The target was a DUF982 domain-containing protein from Mesorhizobium, and the sequence used may be a single domain of it. The site comprised the end of a helix, the loop after it, a nearby aromatic residue and the N-terminus. All structures and binding effects described here were predicted, and none was measured.

Target sequence: MNDVWFSEPVVIDFEPSGHRKVSSCFEAVECLDLRWPRRARDRAWRSASRVCRDALDGLRSPTEARKTLRKAAKAAGLLA

Starting binder, a 122-residue nanobody: QVQLQESGGGLVQPGGSLTLSCAASGYPVSHISVGWFRQAPGKENEGVAAIYAYSGSTTYADSVKGRFTISRDNAKDTVYLRMNSLKPEDTAIYYCASGRGLGLNPGLADYWGQGTQVTVSS

Folding the sequences together gives this model.
Amino acid sequence: MNDVWFSEPVVIDFEPSGHRKVSSCFEAVECLDLRWPRRARDRAWRSASRVCRDALDGLRSPTEARKTLRKAAKAAGLLA
Amino acid sequence: QVQLQESGGGLVQPGGSLTLSCAASGYPVSHISVGWFRQAPGKENEGVAAIYAYSGSTTYADSVKGRFTISRDNAKDTVYLRMNSLKPEDTAIYYCASGRGLGLNPGLADYWGQGTQVTVSS
Repeated sequence: MNDVWFSEPVVIDFEPSGHRKVSSCFEAVECLDLRWPRRARDRAWRSASRVCRDALDGLRSPTEARKTLRKAAKAAGLLA
Repeated sequence: QVQLQESGGGLVQPGGSLTLSCAASGYPVSHISVGWFRQAPGKENEGVAAIYAYSGSTTYADSVKGRFTISRDNAKDTVYLRMNSLKPEDTAIYYCASGRGLGLNPGLADYWGQGTQVTVSS
């Protein structure tokens, strides 16, 4: 599997599941698609979804993907 | 290791239609970017259409826009090229290929199929 790894994880708190260390673009897309609260699927969530997918396709850097994921988590009040 | 196998080539009259299939094995098609390329005798390899794995974006050569459609079926691990309004200049061996960031750039292909012949008789 051609995953794209972050230099450092993004730690996201998915209550009641607890903290999740998100270490890659593939893990990020899973969280964005399957765990993200519907109420928090805003502009920042859409941007993170797009950029993480582009990074998996080799079109954007993992640094940019990590930044957009962290931004989306912060906007959603999920950043640990 | 991705293995790619084309099928669906054949002889067709001008204006006709044909659908090519690219069956992927060894890796889910939802995780690979796939492109169709063609080579006519005496000509260089030309990108025709591509679909990116995770974004789902598609791209087409100008010469085939409006006539060809790339699609994929993740459940069948297959990518399709539906070719309509075929012209004699579409005659070529068609190859599917996969690679990170592939688009229509054959230099980025990591894996190639064996090719399938499409002949459009004038």

Numbering runs sequentially along each chain and follows no antibody scheme. The starting interface centred on target Asp57, which formed hydrogen bonds with the backbone of binder Ala53, Tyr54 and Ser55 in CDR2 and with the Ser55 side chain. Binder Tyr52 lay against target Asp57 and Leu59, and Tyr54 against target Phe26, Arg53, Leu56 and Asp57. In the binder's CDR3, Arg100 and Gly101 hydrogen-bonded to the target backbone. In its CDR1, Tyr27 met target Met1 and His31 met target Phe26.

## Round 1: S33N+Y52W+G101N

S33N+Y52W+G101N ranked lower than the starting design, which remained the parent sequence, the best so far. Binder Ser33 had grazed target Asp57, Tyr52 had rested on it, and Gly101 had shared a backbone hydrogen bond with it. The variant could not be placed reliably. All three substitutions added bulk around one target residue, so crowding was a possible cause.

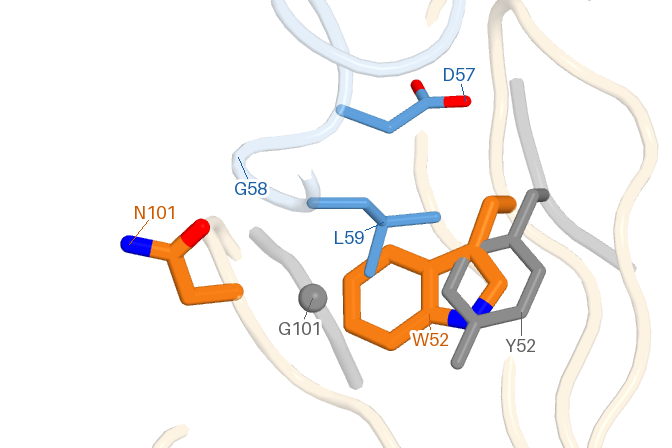
Binder Y52W and G101N near target Asp57, Gly58 and Leu59, with old side chains in gray, new ones in orange and target residues in blue. The close-ups each come from a single predicted structure, whose polar contacts are dashed; the text goes by what most predictions agree on, which may be fewer bonds.

## Round 2: Y27I+Y52R+R100K

Y27I+Y52R+R100K came out behind in the prediction and gave no dependable binding geometry. Binder Tyr27 and Arg100 had hydrogen-bonded to the backbone of target Met1 and Ala55, respectively. An isoleucine side chain cannot make such a bond, and lysine is shorter than arginine. Y52R also put a charge where a ring had covered target Leu59. Any of these could have contributed.

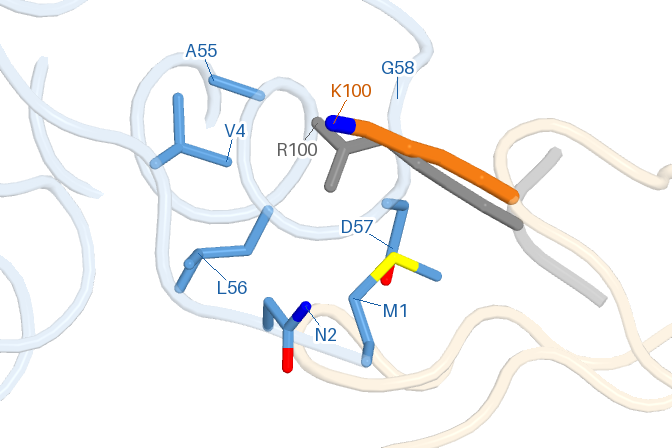
Binder R100K with target Met1, Asn2, Val4 and Ala55 through Gly58.

## Round 3: Y52N+A53R+S55L

The CDR2 variant Y52N+A53R+S55L scored below the parent sequence. All three positions had contacted target Asp57, and the new pose was too uncertain to read. Leucine lacked the hydroxyl that binder Ser55 had offered the aspartate, and asparagine lacked the broad face of Tyr52, so the fit around Asp57 may have been disrupted.

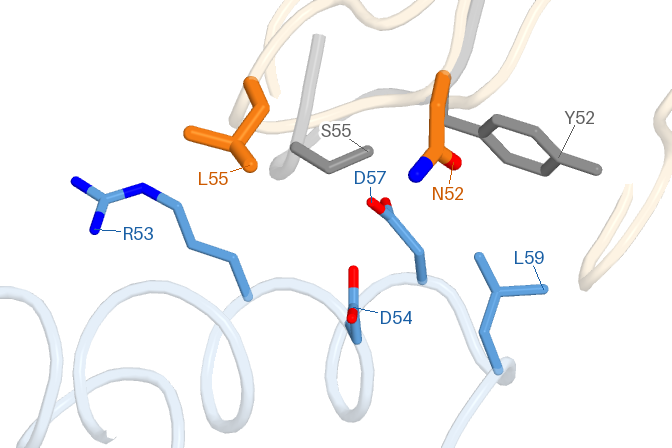
Binder S55L and Y52N, laid onto the parent's pose, beside target Arg53, Asp54, Asp57 and Leu59.

## Round 4: A53K+G101V

With A53K+G101V, the design ranked lower. Binder Ala53 and Gly101 had both bonded to target Asp57 through their backbones, and no trustworthy pose showed what replaced those contacts. Branched valine may have restricted the CDR3 backbone, or lysine may have fitted poorly in CDR2.

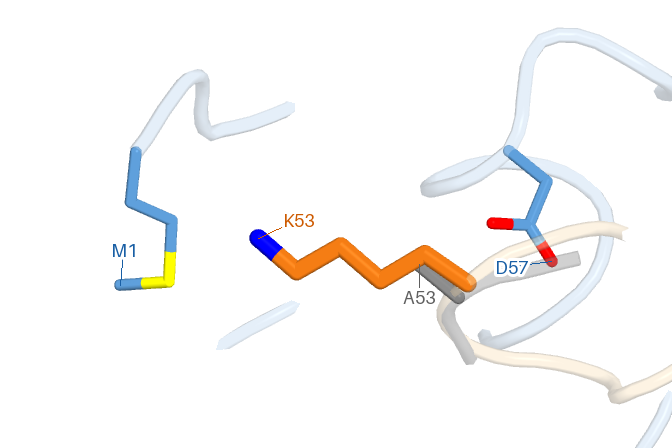
Binder A53K with target Met1 and Asp57.

## Round 5: S57R

S57R came out ahead in the prediction and became the parent sequence. Binder Ser57 in CDR2 had made no lasting contact, whereas the longer arginine reached target Asp54 and formed a salt bridge. It also approached the positively charged target Arg60, but the new pairing apparently outweighed that repulsion.

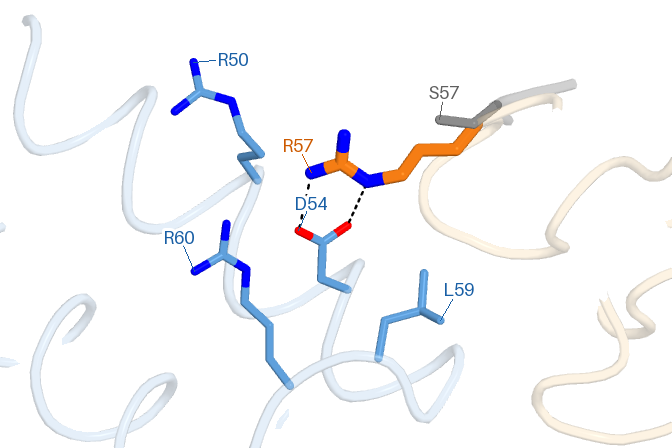
Binder S57R among target Arg50, Asp54, Leu59 and Arg60.

## Round 6: A53L+G101R

A53L+G101R scored above the parent sequence, and both substitutions were carried forward. Binder Leu53 kept the backbone hydrogen bond to target Asp57. Arg101 exchanged glycine's bond to that aspartate for one to the backbone of target Leu56, and lay along Asp57 and Gly58. Binder Tyr27 and Arg100 lost their hydrogen bonds to the target backbone, while Arg100 gained contact with target Asn2.

The added coverage by Arg101 was a plausible source of the gain, since arginine suits the exposed carbonyls at a helix end. Neither substitution was tested alone, however.

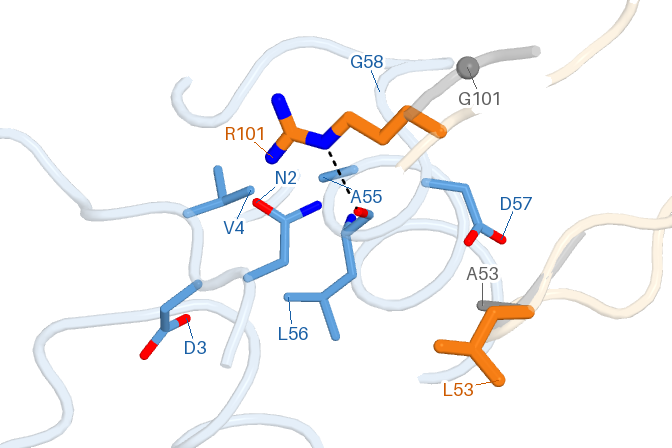
Binder G101R and A53L with target Asn2 through Val4 and Ala55 through Gly58.

## Round 7: H31F+Y54F

H31F+Y54F ranked far lower than the parent sequence. Binder His31 no longer touched the target consistently, and Phe31 did not either. Phe54 kept the tyrosine's contacts with target Arg53, Leu56 and Asp57, including the backbone hydrogen bond, and added target Phe26. These contacts did not explain so large a drop.

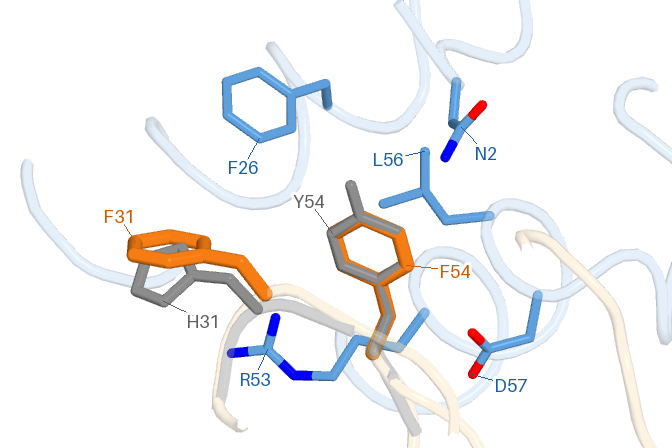
Binder Y54F and H31F with target Asn2, Phe26, Arg53, Leu56 and Asp57.

## Round 8: Y54F+S55R

Y54F+S55R came out far behind in the prediction, without a credible placement on the target. Binder Ser55 had sat against target Arg53 and bonded to Asp57 through both backbone and hydroxyl. Arginine removed that hydroxyl and probably brought bulk and positive charge up to target Arg53. This offered a likely explanation, although Y54F may have shared responsibility.

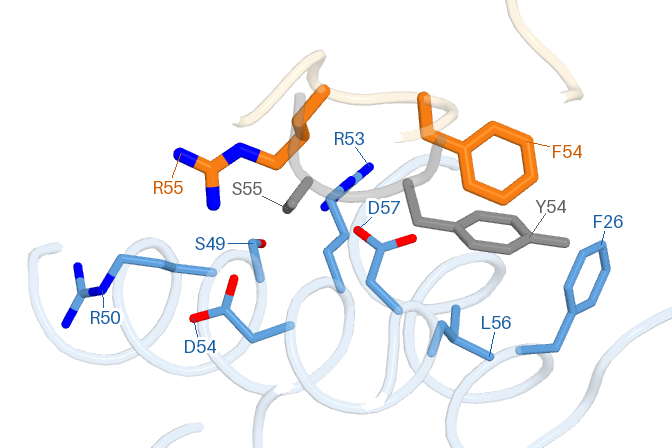
Binder Y54F and S55R, laid onto the parent's pose, near target Phe26, Arg50, Arg53, Asp54 and Asp57.

## Round 9: H31F

On its own, H31F scored below the parent sequence. Neither ring at this CDR1 position held a stable target contact, leaving the cause unclear. The drop was smaller than in round 7, suggesting that Y54F had added to the loss in that pairing.

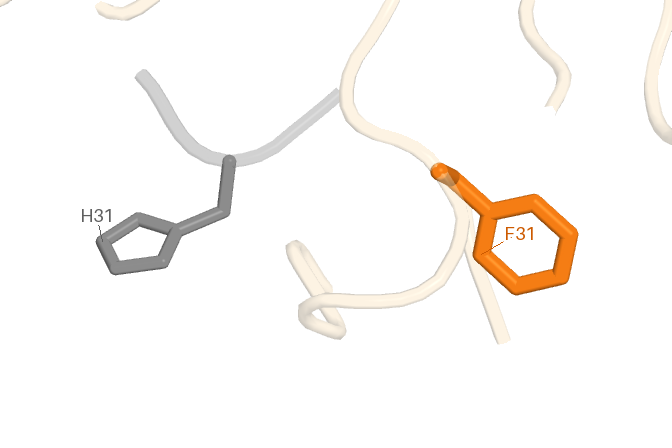
Binder H31F, with the old binder laid onto the new pose and no target residue near enough to draw.

## Round 10: L53A+Y54F+R100Q

L53A+Y54F+R100Q ranked higher and became the parent sequence. Restoring binder Ala53 preserved the backbone bond to target Asp57. Phe54 retained the tyrosine's contacts and added target Met1 and Phe26, both suitable partners for a nonpolar ring. Gln100 stayed against target Asn2, as arginine had, and gained a hydrogen bond to its backbone.

Because Y54F had also appeared in two heavy losses, its value seemed to depend on the accompanying substitutions. The gain could only be assigned to the combination.

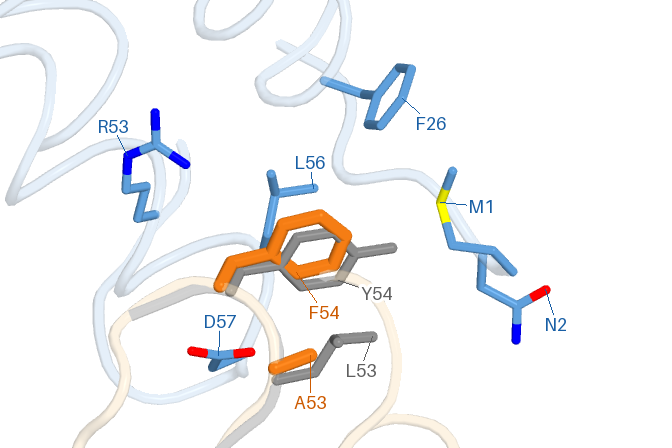
Binder Y54F and L53A with target Met1, Asn2, Phe26, Arg53, Leu56 and Asp57.

## Round 11: Q100R+P106V

The CDR3 pair Q100R+P106V fell behind in the prediction. Binder Arg100 still touched target Asn2 but lacked glutamine's hydrogen bond to its backbone. Position 106 made no regular contact as proline or valine. The lost bond was the simplest explanation, though removing proline could also have changed the loop.

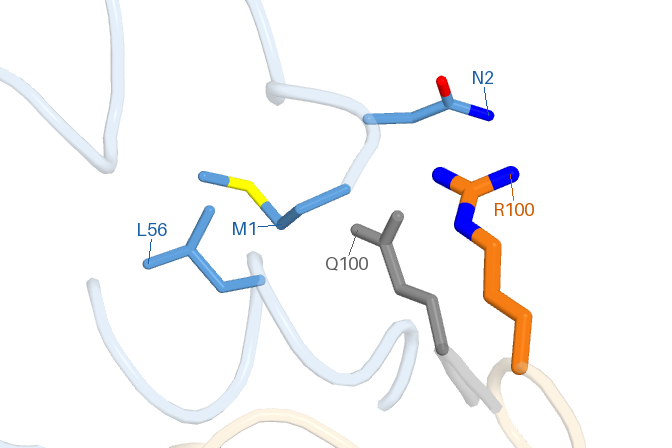
Binder Q100R beside target Met1, Asn2 and Leu56.

## Round 12: S33G+G107E

S33G+G107E scored above the parent sequence, and both substitutions were kept. Binder Ser33 in CDR1 had only brushed target Asp57, and Gly33 made no persistent contact. Position 107 in CDR3 made none before or after. No new contact accounted for the gain, which might have reflected loop shape or overall charge.

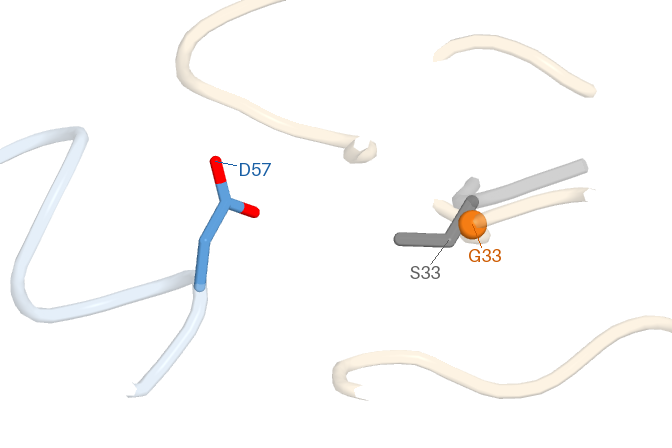
Binder S33G near target Asp57.

## Round 13: R57T

R57T ranked lower. Binder Thr57 touched target Leu59 and removed the positive charge near target Arg50 and Arg60, but it gave up the salt bridge to Asp54. Together with round 5, this suggested that reaching the aspartate was worth more than avoiding the nearby arginines.

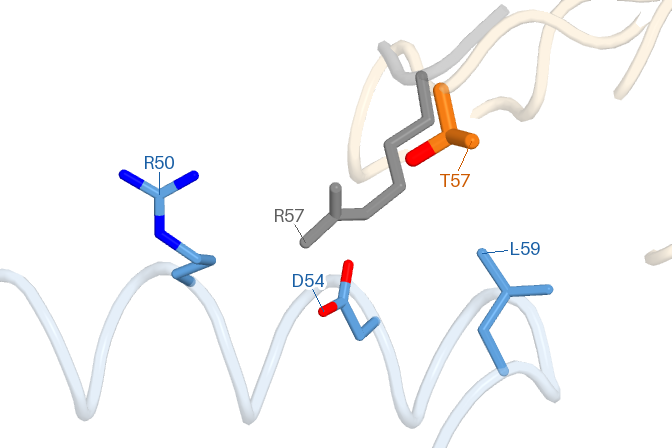
Binder R57T with target Arg50, Asp54 and Leu59.

## Round 14: H31F

In the updated background, H31F came out about level with the parent sequence and was not kept. Binder His31 had no regular contact, and Phe31 only skimmed target Phe26. The penalty seen in round 9 did not recur, so the effect appeared to depend on the rest of the binder.

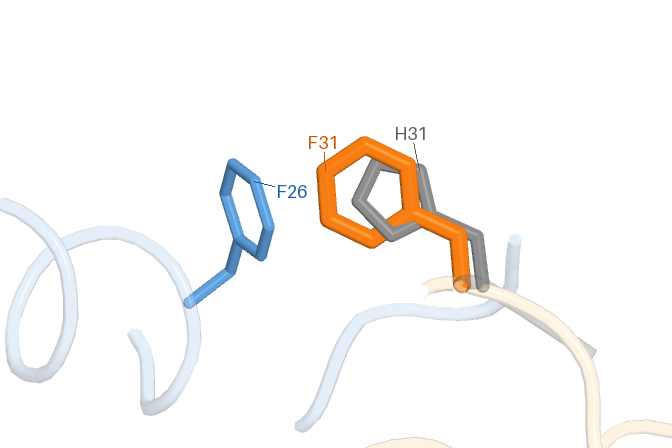
Binder H31F beside target Phe26.

## Round 15: Y52R+F54Y+Q100R

Y52R+F54Y+Q100R scored far below the parent sequence, and its position on the target was uncertain. Binder Tyr52 had covered target Asp57 and Leu59, and Phe54 had occupied the patch around target Met1, Phe26 and Leu56. Gln100 by then bonded to the backbones of target Asn2 and Leu56. Adding charge or a hydroxyl at these positions probably disturbed several parts of the interface together.

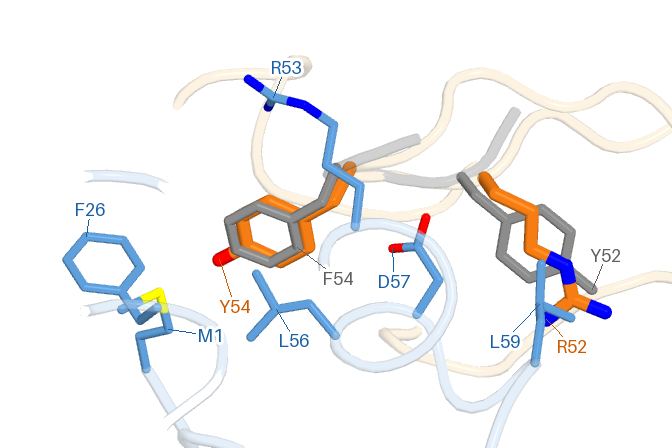
Binder F54Y and Y52R with target Met1, Phe26, Arg53, Leu56, Asp57 and Leu59.

## Round 16: H31F+P106L

H31F+P106L ranked about the same as the parent sequence, which was retained. Neither binder position engaged the target steadily before or after, consistent with both lying outside the core of the interface.

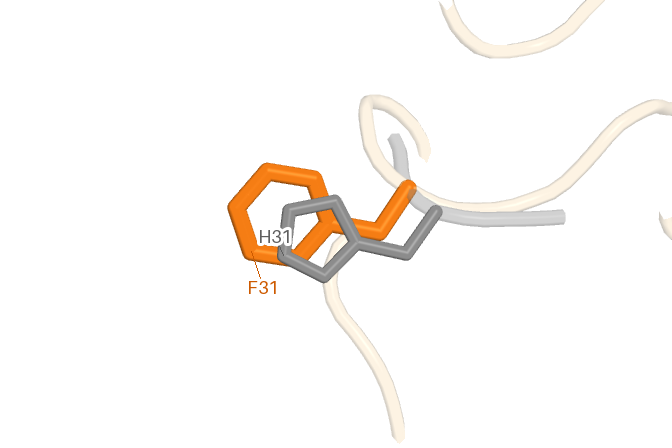
Binder H31F, with no target residue close enough to be shown.

## The final design and what the predictions favored

The best design was the one from round 12, carrying S33G+Y54F+S57R+R100Q+G101R+G107E. It ranked far higher than the start, and its interface was predicted with moderate confidence.

Final sequence: QVQLQESGGGLVQPGGSLTLSCAASGYPVSHIGVGWFRQAPGKENEGVAAIYAFSGRTTYADSVKGRFTISRDNAKDTVYLRMNSLKPEDTAIYYCASGQRLGLNPELADYWGQGTQVTVSS

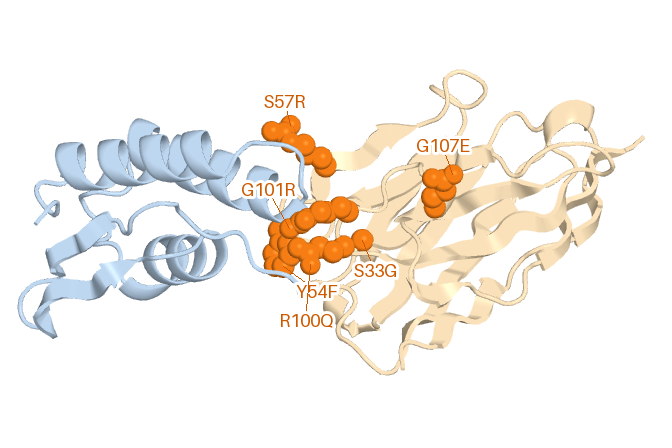
The whole final complex, with the target in pale blue, the binder in pale orange and side chains that differ from the start as orange spheres.

The predictions favored a binder whose CDR2 surrounded target Asp57, using the backbone of positions 53 to 55 and the small hydroxyl side chain of Ser55. Alanine and leucine both preserved the bond at position 53. Aromatic residues flanked this centre, with binder Tyr52 over target Leu59 and Phe54 against target Met1, Phe26, Arg53 and Leu56, although phenylalanine came out ahead of tyrosine in only one combination. The best-isolated preference was for a long, positive side chain at binder position 57, where arginine paired with target Asp54.

In CDR3, the favored combination had neutral Gln100 hydrogen-bonding to the backbone of target Asn2 and Leu56, and Arg101 lying across target Asp57 and Gly58. Binder Gly33 and Glu107 were favored as a pair without steady contacts of their own.

The predictions argued against shortening binder Arg57 to serine or threonine, and showed no benefit from Phe31. They also disfavored every variant that replaced binder Tyr52 or Ser55, or put a positive charge at position 53, though those substitutions were only tested alongside others.